Varying a minibinder against the protease Prp

The target is Prp, a ribosomal processing cysteine protease from Aneurinibacillus. Its binding site combines a helical surface, rich in small and nonpolar side chains, with neighboring strands and loops. The binder is an 81-residue minibinder that approaches this site mainly through four strands.

Target sequence: MITVQVKRRSDGTIEKITISGHAGSADYGRDLVCAAVSAISLGTVNAVELLLNVGLPARQGDSGFLEVKVPDDYAPELAEKVQLLLEGMIASLYSVAVSHDKYVRIADKLKY

Starting binder sequence: GAKVFFFLDNAKDDPFAKELVRELYEYLKEEYGLDSDDSTVTFSVFKFFNEDDDYYYYVVVVWVRVGGRSRFLFFLFKKKK

Folding the sequences together gives this model.
Amino acid sequence: MITVQVKRRSDGTIEKITISGHAGSADYGRDLVCAAVSAISLGTVNAVELLLNVGLPARQGDSGFLEVKVPDDYAPELAEKVQLLLEGMIASLYSVAVSHDKYVRIADKLKY
Amino acid sequence: GAKVFFFLDNAKDDPFAKELVRELYEYLKEEYGLDSDDSTVTFSVFKFFNEDDDYYYYVVVVWVRVGGRSRFLFFLFKKKK
Repeated sequence: MITVQVKRRSDGTIEKITISGHAGSADYGRDLVCAAVSAISLGTVNAVELLLNVGLPARQGDSGFLEVKVPDDYAPELAEKVQLLLEGMIASLYSVAVSHDKYVRIADKLKY
Repeated sequence: GAKVFFFLDNAKDDPFAKELVRELYEYLKEEYGLDSDDSTVTFSVFKFFNEDDDYYYYVVVVWVRVGGRSRFLFFLFKKKK
């Protein structure tokens, strides 16, 4: 099970996204879903840095997880663009999760 | 050298995948210089078997951060069973 956790601020903007889990099987469909999640998430984080010239704070560990944070001190125009790209990432991951809910779960509880 | 991380994968312990990662790391070091203190390379490595042609396919997704610059790379390799 891949878990995507979205932490939002009180104003509904994204504060942190954490992606973790294991592919964990010889199931061909599960491994393909895992590869898709990796490409969407790493590709989007790369796109933020490529398009907006800003490196999001990221934390990784030996257990195969990725955490990205959105600082609260970005100028309004930059903050809006970062939020749009990361919302696009969540939307893309949600499209995968809808059809493969035994492999991917999105936890996004405080949406405004 | 850069810090190396593995993100979502099913093949990081596969002997051929380990060889691919090592060779890719040396390529990335030559291309991007991976020498700064905050350099990181993230690999996601997947192994699939295709019954139609009897090959293993290896998908390697790479995220490189060097000197405030970021690169996303995607590699496909195959190996006969």

Every structure and effect described here comes from computer prediction of the interface, not from measurement. Each candidate is built from the baseline, the best design so far, and compared with it.

The first candidate combines F5Y, F7M and L8K. On the binder's first strand, F5 rests against target Q60, while F7 nestles among target I19, S38, L42, F65 and L66. In the following loop, L8 touches target I2, G21, C34, V37 and S38. At a glance, the trio seems to hurt predicted binding badly, and it is dropped. The binder cannot be placed reliably, and this candidate alone cannot show which substitution is responsible.

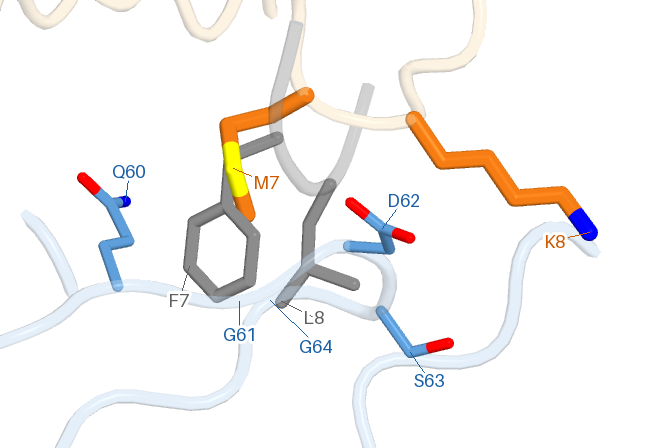
F7M and L8K near target Q60 to G64, with the old binder laid onto the new pose, old side chains in gray, new ones in orange and target residues in blue. In every panel, a dashed line is a polar contact in that particular model; the text goes by what most predictions agree on, which may be fewer bonds.

F6V shrinks a first-strand residue that only grazes target G61 and G64. If you make this substitution, predicted binding goes down sharply. No dependable pose emerges, and such light contacts do not explain the loss. The ring may instead support the binder's own fold.

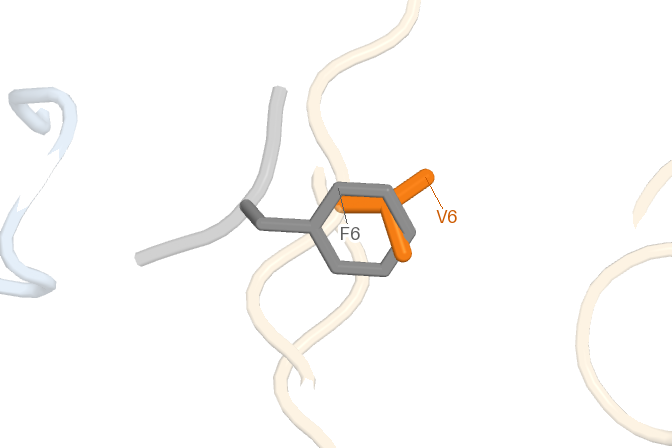
F6V, with the old binder laid onto the new pose and no target residue close enough to draw.

Next comes L8K alone, replacing the leucine that lies against target I2, C34 and V37. In this variant, the modelled association with the target is far weaker than in the baseline. The pose is uncertain, but a charged amine probably suits this largely nonpolar patch poorly. L8K could therefore account for the first candidate's result, although that does not clear the other two substitutions.

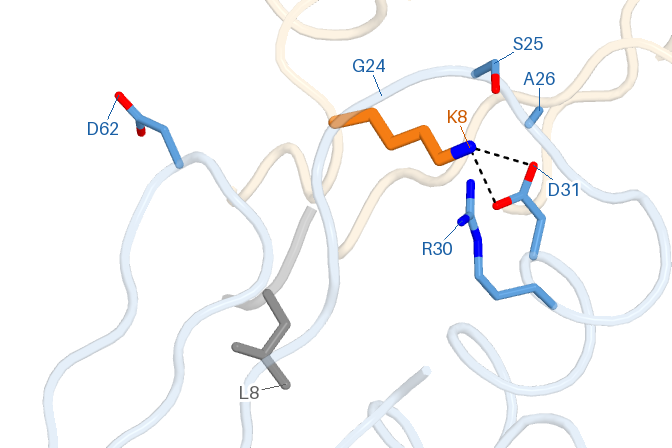
L8K near target G24, S25, A26, R30 and D31, with the old binder superimposed on the new pose.

S44N alters a second-strand serine that hydrogen bonds to target S38. Under S44N, computed affinity falls steeply. The new contacts cannot be trusted, but a likely reason is size: asparagine can also form hydrogen bonds, yet needs more room against the target helix.

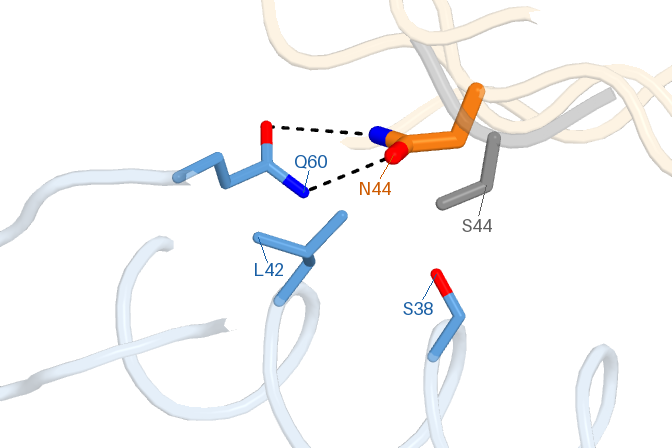
S44N with target S38, L42 and Q60.

N10H changes a binder loop residue that touches target D31 and hydrogen bonds to it. Its predicted status is affinity retained from the baseline. Histidine keeps the hydrogen bond and also reaches target R30 and C34. Extra contact need not bring an advantage, and the substitution is not carried forward.

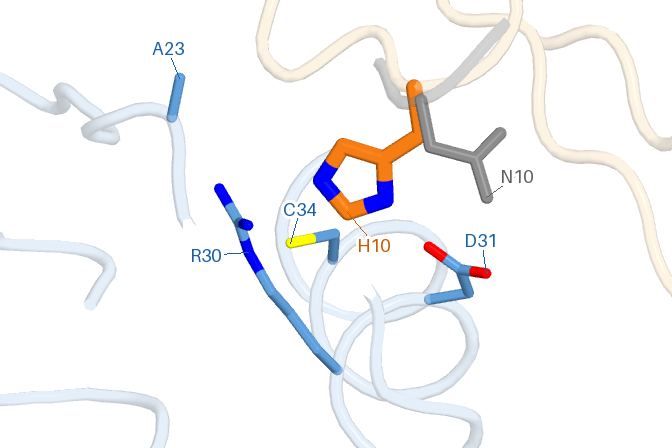
N10H with target A23, R30, D31 and C34.

W63F trims the third-strand tryptophan that covers target L42 and V45. Basically, it pushes expected binding downward. The binder's placement becomes doubtful, perhaps because the smaller ring covers these nonpolar helix residues less fully.

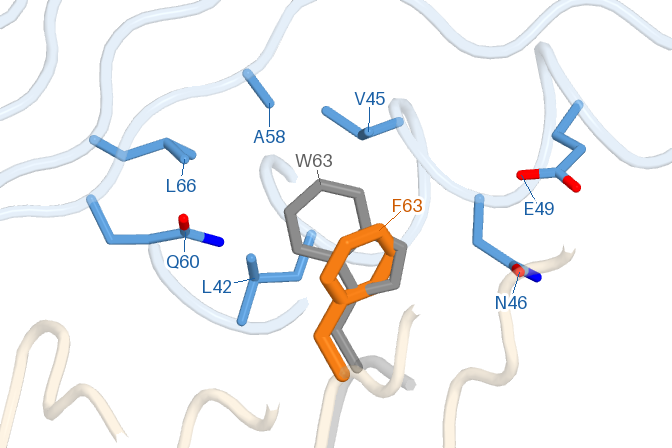
W63F with target residues including L42, V45, N46 and E49.

L8E puts an acid in place of the loop leucine that meets target I2, C34 and V37. On a quick look, it seems to hurt predicted binding severely, leaving no credible pose. Both signs of charge now fare poorly here, which suggests that the patch needs a nonpolar partner.

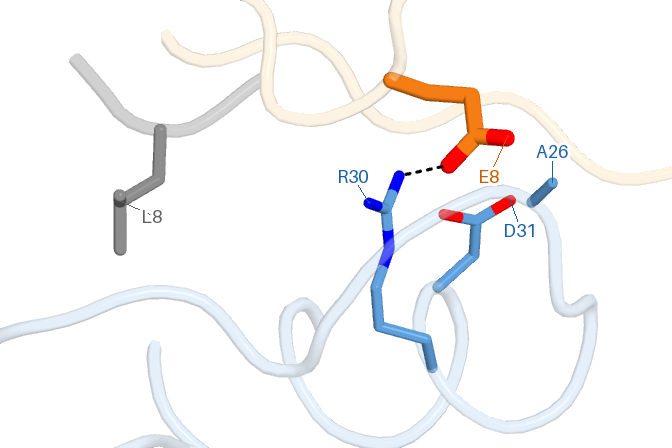
L8E near target A26, R30 and D31, with the old binder laid onto the new pose.

Another candidate joins S44H, F48Y and R65H. In the baseline, binder S44 bonds to target S38, and binder F48 leans on target Y28, D31 and L32. Binder R65 forms a salt bridge with target E49 and a hydrogen bond to the backbone of target L56. If you make all three, computed binding drops a long way, and the arrangement of the complex is unclear. Crowding at binder position 44 or loss of the salt bridge could contribute, but the effects cannot be separated.

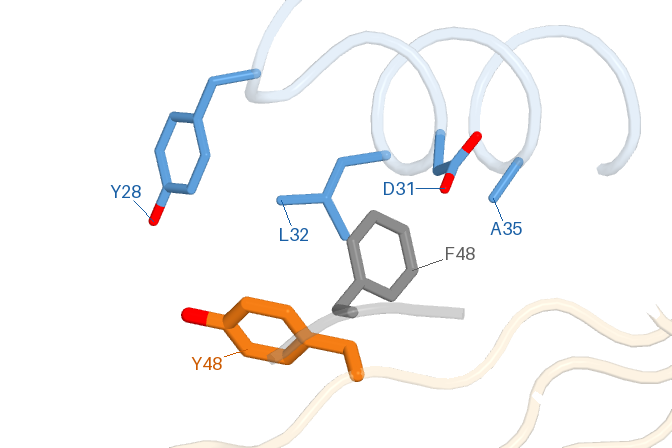
F48Y with target Y28, D31, L32 and A35.

S44Q gives the binder a long amide where serine bonds to target S38. In this variant, the predicted hold on the target is much weaker than in the baseline. No reliable pose results. Extra reach does not remedy the loss seen with asparagine, consistent with a shortage of space.

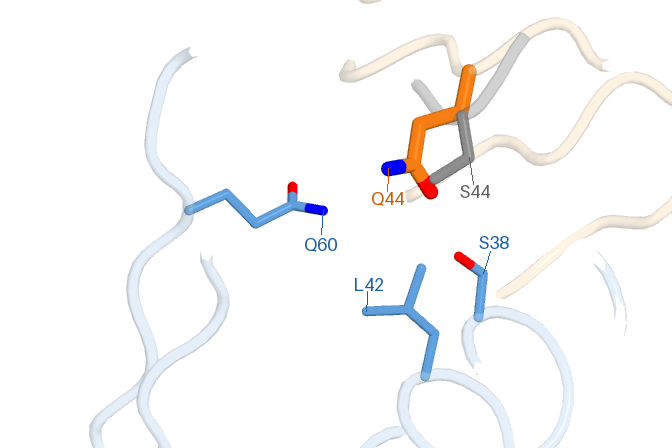
S44Q with target S38, L42 and Q60.

S44K exchanges that same partner of target S38 for a flexible, positively charged lysine. Under S44K, expected affinity goes far down. The contacts are unresolved, but lysine would plausibly add the cost of burying a charge to that of fitting a larger side chain.

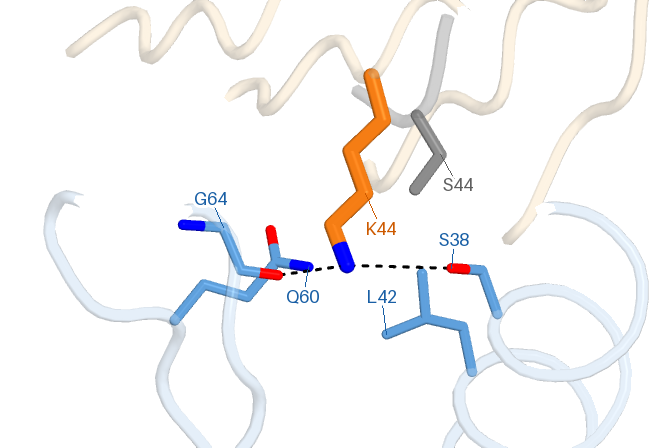
S44K with target S38, L42, Q60 and G64.

W63I places a branched aliphatic residue where tryptophan lies over target L42 and V45. The computed status is affinity diminished versus the baseline, with no settled pose. Isoleucine and phenylalanine are both hydrophobic and both fall short, so the breadth of the tryptophan ring probably matters.

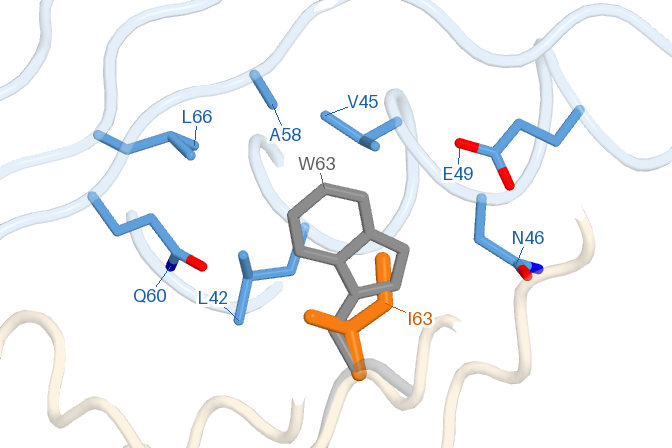
W63I with target residues including L42, V45, A58 and L66.

F5H swaps the first-strand ring resting on target Q60 for a smaller, more polar one. In short, it pushes predicted binding strongly downward. The new geometry is uncertain, but a six-membered aromatic ring may offer the glutamine a better surface, or better support the binder's strand.

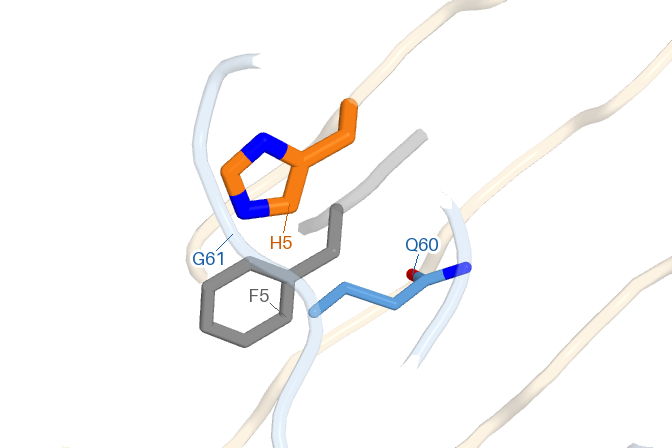
F5H with target Q60 and G61.

L8R brings arginine to the loop position that contacts target I2, C34 and V37. A quick assessment is that it seems to do great harm to modelled binding. As with lysine and glutamate, the binder finds no convincing placement, strengthening the inference that charge is unwelcome here.

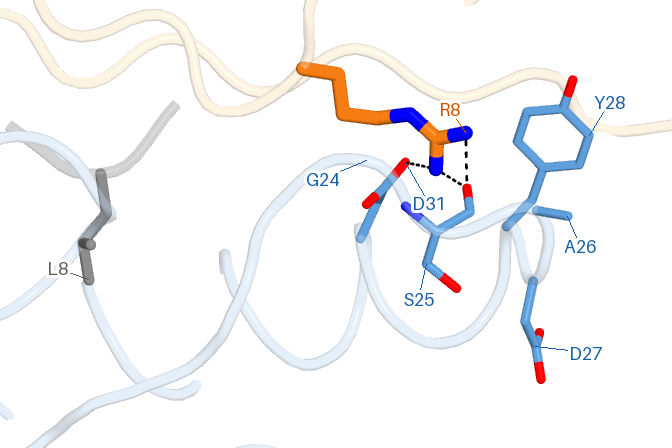
L8R near target G24 to Y28 and D31, with the old binder superimposed on the new pose.

F7W, R65L and S70N come together. Binder F7 sits among target I19, L42, F65 and L66, binder R65 pairs with target E49, and S70 on the binder's fourth strand hydrogen bonds to target N46 and E49. If you make this set, predicted binding falls greatly, and the pose is unreliable. Tryptophan may overfill its space, or the polar links may be lost, but no single substitution can be blamed.

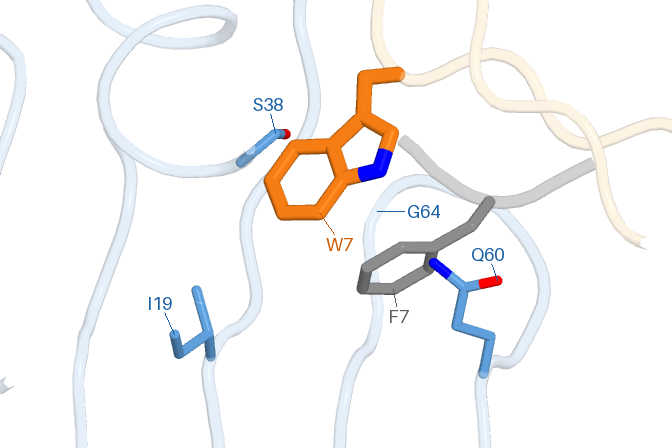
F7W near target I19, S38, Q60 and G64, with the old binder laid onto the new pose.

R71K changes a fourth-strand residue whose backbone hydrogen bonds to target N46. In this variant, binding is predicted to be about as strong as in the baseline. Lysine keeps the bond, as is reasonable for a contact made by the main chain. The starting design remains the baseline.

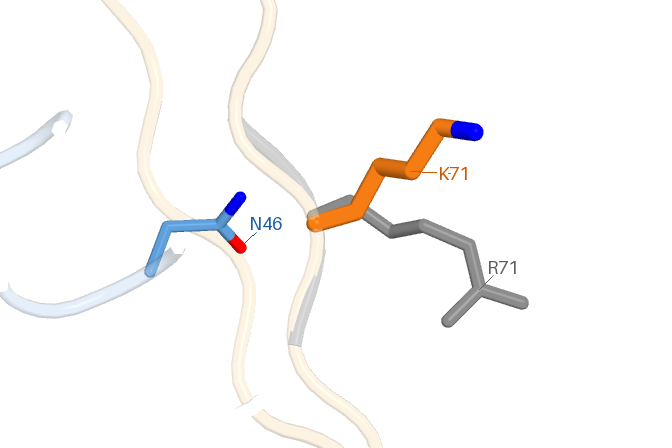
R71K with target N46.

F46S removes a second-strand ring that presses against target C34, A35 and S38. Under F46S, predicted affinity goes up, and this candidate becomes the baseline. Serine touches target A35 and hydrogen bonds to its backbone, while binder V59 and V61 now reach target A35 and S38, respectively. In exchange, binder N10 loses its bond to target D31, and binder F48 loses contact with target Y28. The bulky ring may have been holding the binder's sheet away from the helix.

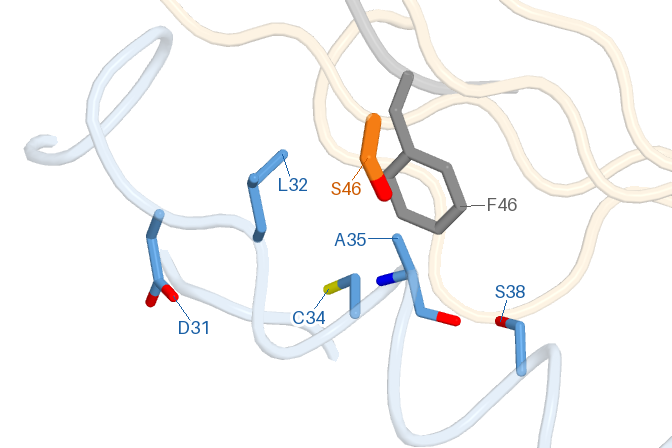
F46S with target D31, L32, C34, A35 and S38.

D9S, made on top of F46S, replaces a loop aspartate that just brushes target H22. Its computed status is affinity improved over the baseline, so it too is carried forward. The serine has no consistent target contact, but binder N10 regains its hydrogen bond to target D31, while binder S46 stops resting on target A35. The benefit is probably indirect, through a change in loop shape or less repulsion from the acidic target D31.

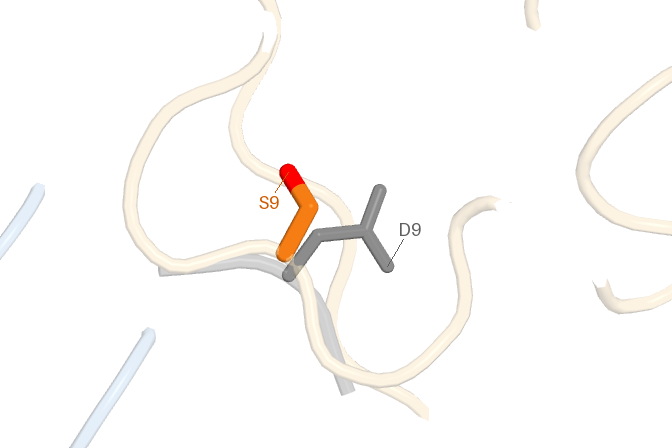
D9S, with no target residue close enough to draw.

N50D adds a negative charge at a binder loop position with no lasting target contact. Basically, it moves expected binding neither up nor down. The aspartate also finds no steady partner, which likely explains the indifference, and the baseline stays unchanged.

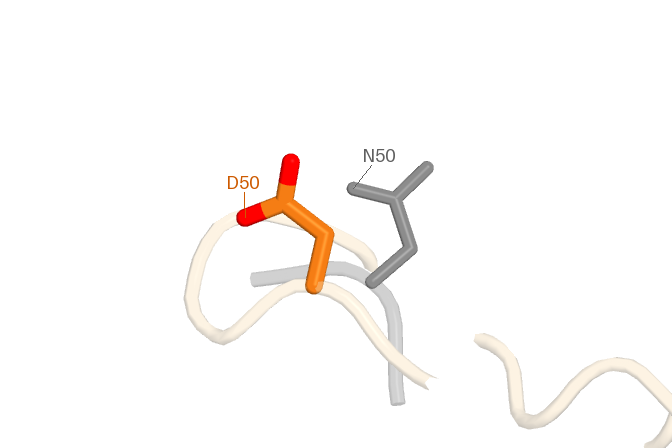
N50D, with no target residue near enough to show.

The next candidate combines F5Y, N50D and F75E. In the baseline, binder F5 touches target Q60 and G61, while binder N50 and the fourth-strand F75 make no regular contact with the target. On a quick pass, the combination seems to help predicted binding, and it becomes the baseline. Binder Y5 stays against target Q60, binder D50 skims target Y28, and binder E75 still has no steady target partner. These contacts do not readily explain the gain. N50D alone is neutral, which points toward F5Y, F75E or a joint effect, but no candidate isolates the source.

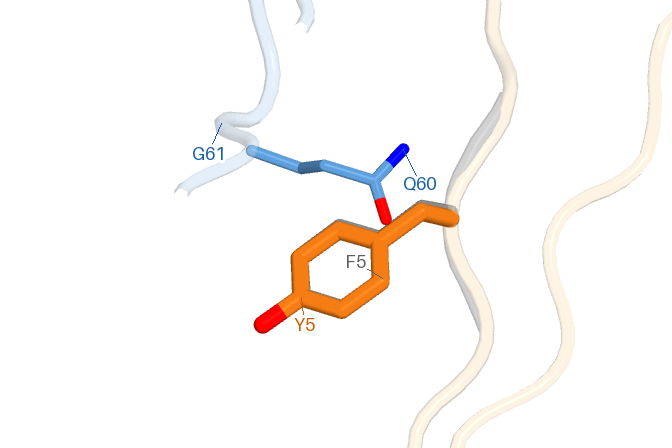
F5Y with target Q60 and G61.

The best design overall carries F5Y, D9S, F46S, N50D and F75E. It is predicted to bind far better than the starting design, and its interface is modelled with confidence.

Final binder sequence: GAKVYFFLSNAKDDPFAKELVRELYEYLKEEYGLDSDDSTVTFSVSKFFDEDDDYYYYVVVVWVRVGGRSRFLFELFKKKK

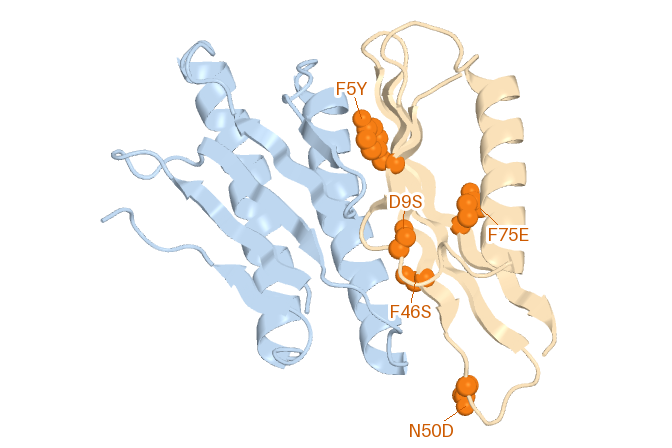
The whole final complex, with the target in pale blue, the binder in pale orange and the side chains that differ from the start as orange spheres.

For this target, the predictions favor nonpolar anchors around a closely fitting strip of small residues. Binder F7 sits among target I19, S38, L42, F65 and L66, and binder L8 covers target I2, C34 and V37. Binder W63 spans target L42 and V45, where tryptophan does better than phenylalanine or isoleucine. Binder F72, never varied, lies along target A39, L42, G43 and N46, and binder F48 meets target L32. Next to target Q60, binder position 5 accommodates phenylalanine or tyrosine.

Facing the helix, serine is favored at binder positions 44 and 46. In the final model, these serines hydrogen bond to target S38 and the backbone of target D31, respectively, while binder V59 and V61 fit against target A35, S38 and A39. Polar links complete the interface, though their individual worth is untested: binder T42 to target Q60, binder R65 to the backbone of target L56, binder S70 to target N46 and E49, and the backbone of binder R71 to target N46.

The predictions argue against charge at binder position 8, larger side chains at 44, a bulky ring at 46, smaller hydrophobic residues at 63 and histidine at 5. They also favor care with binder residues that hardly meet the target, preferring phenylalanine over valine at position 6 and serine over aspartate at position 9.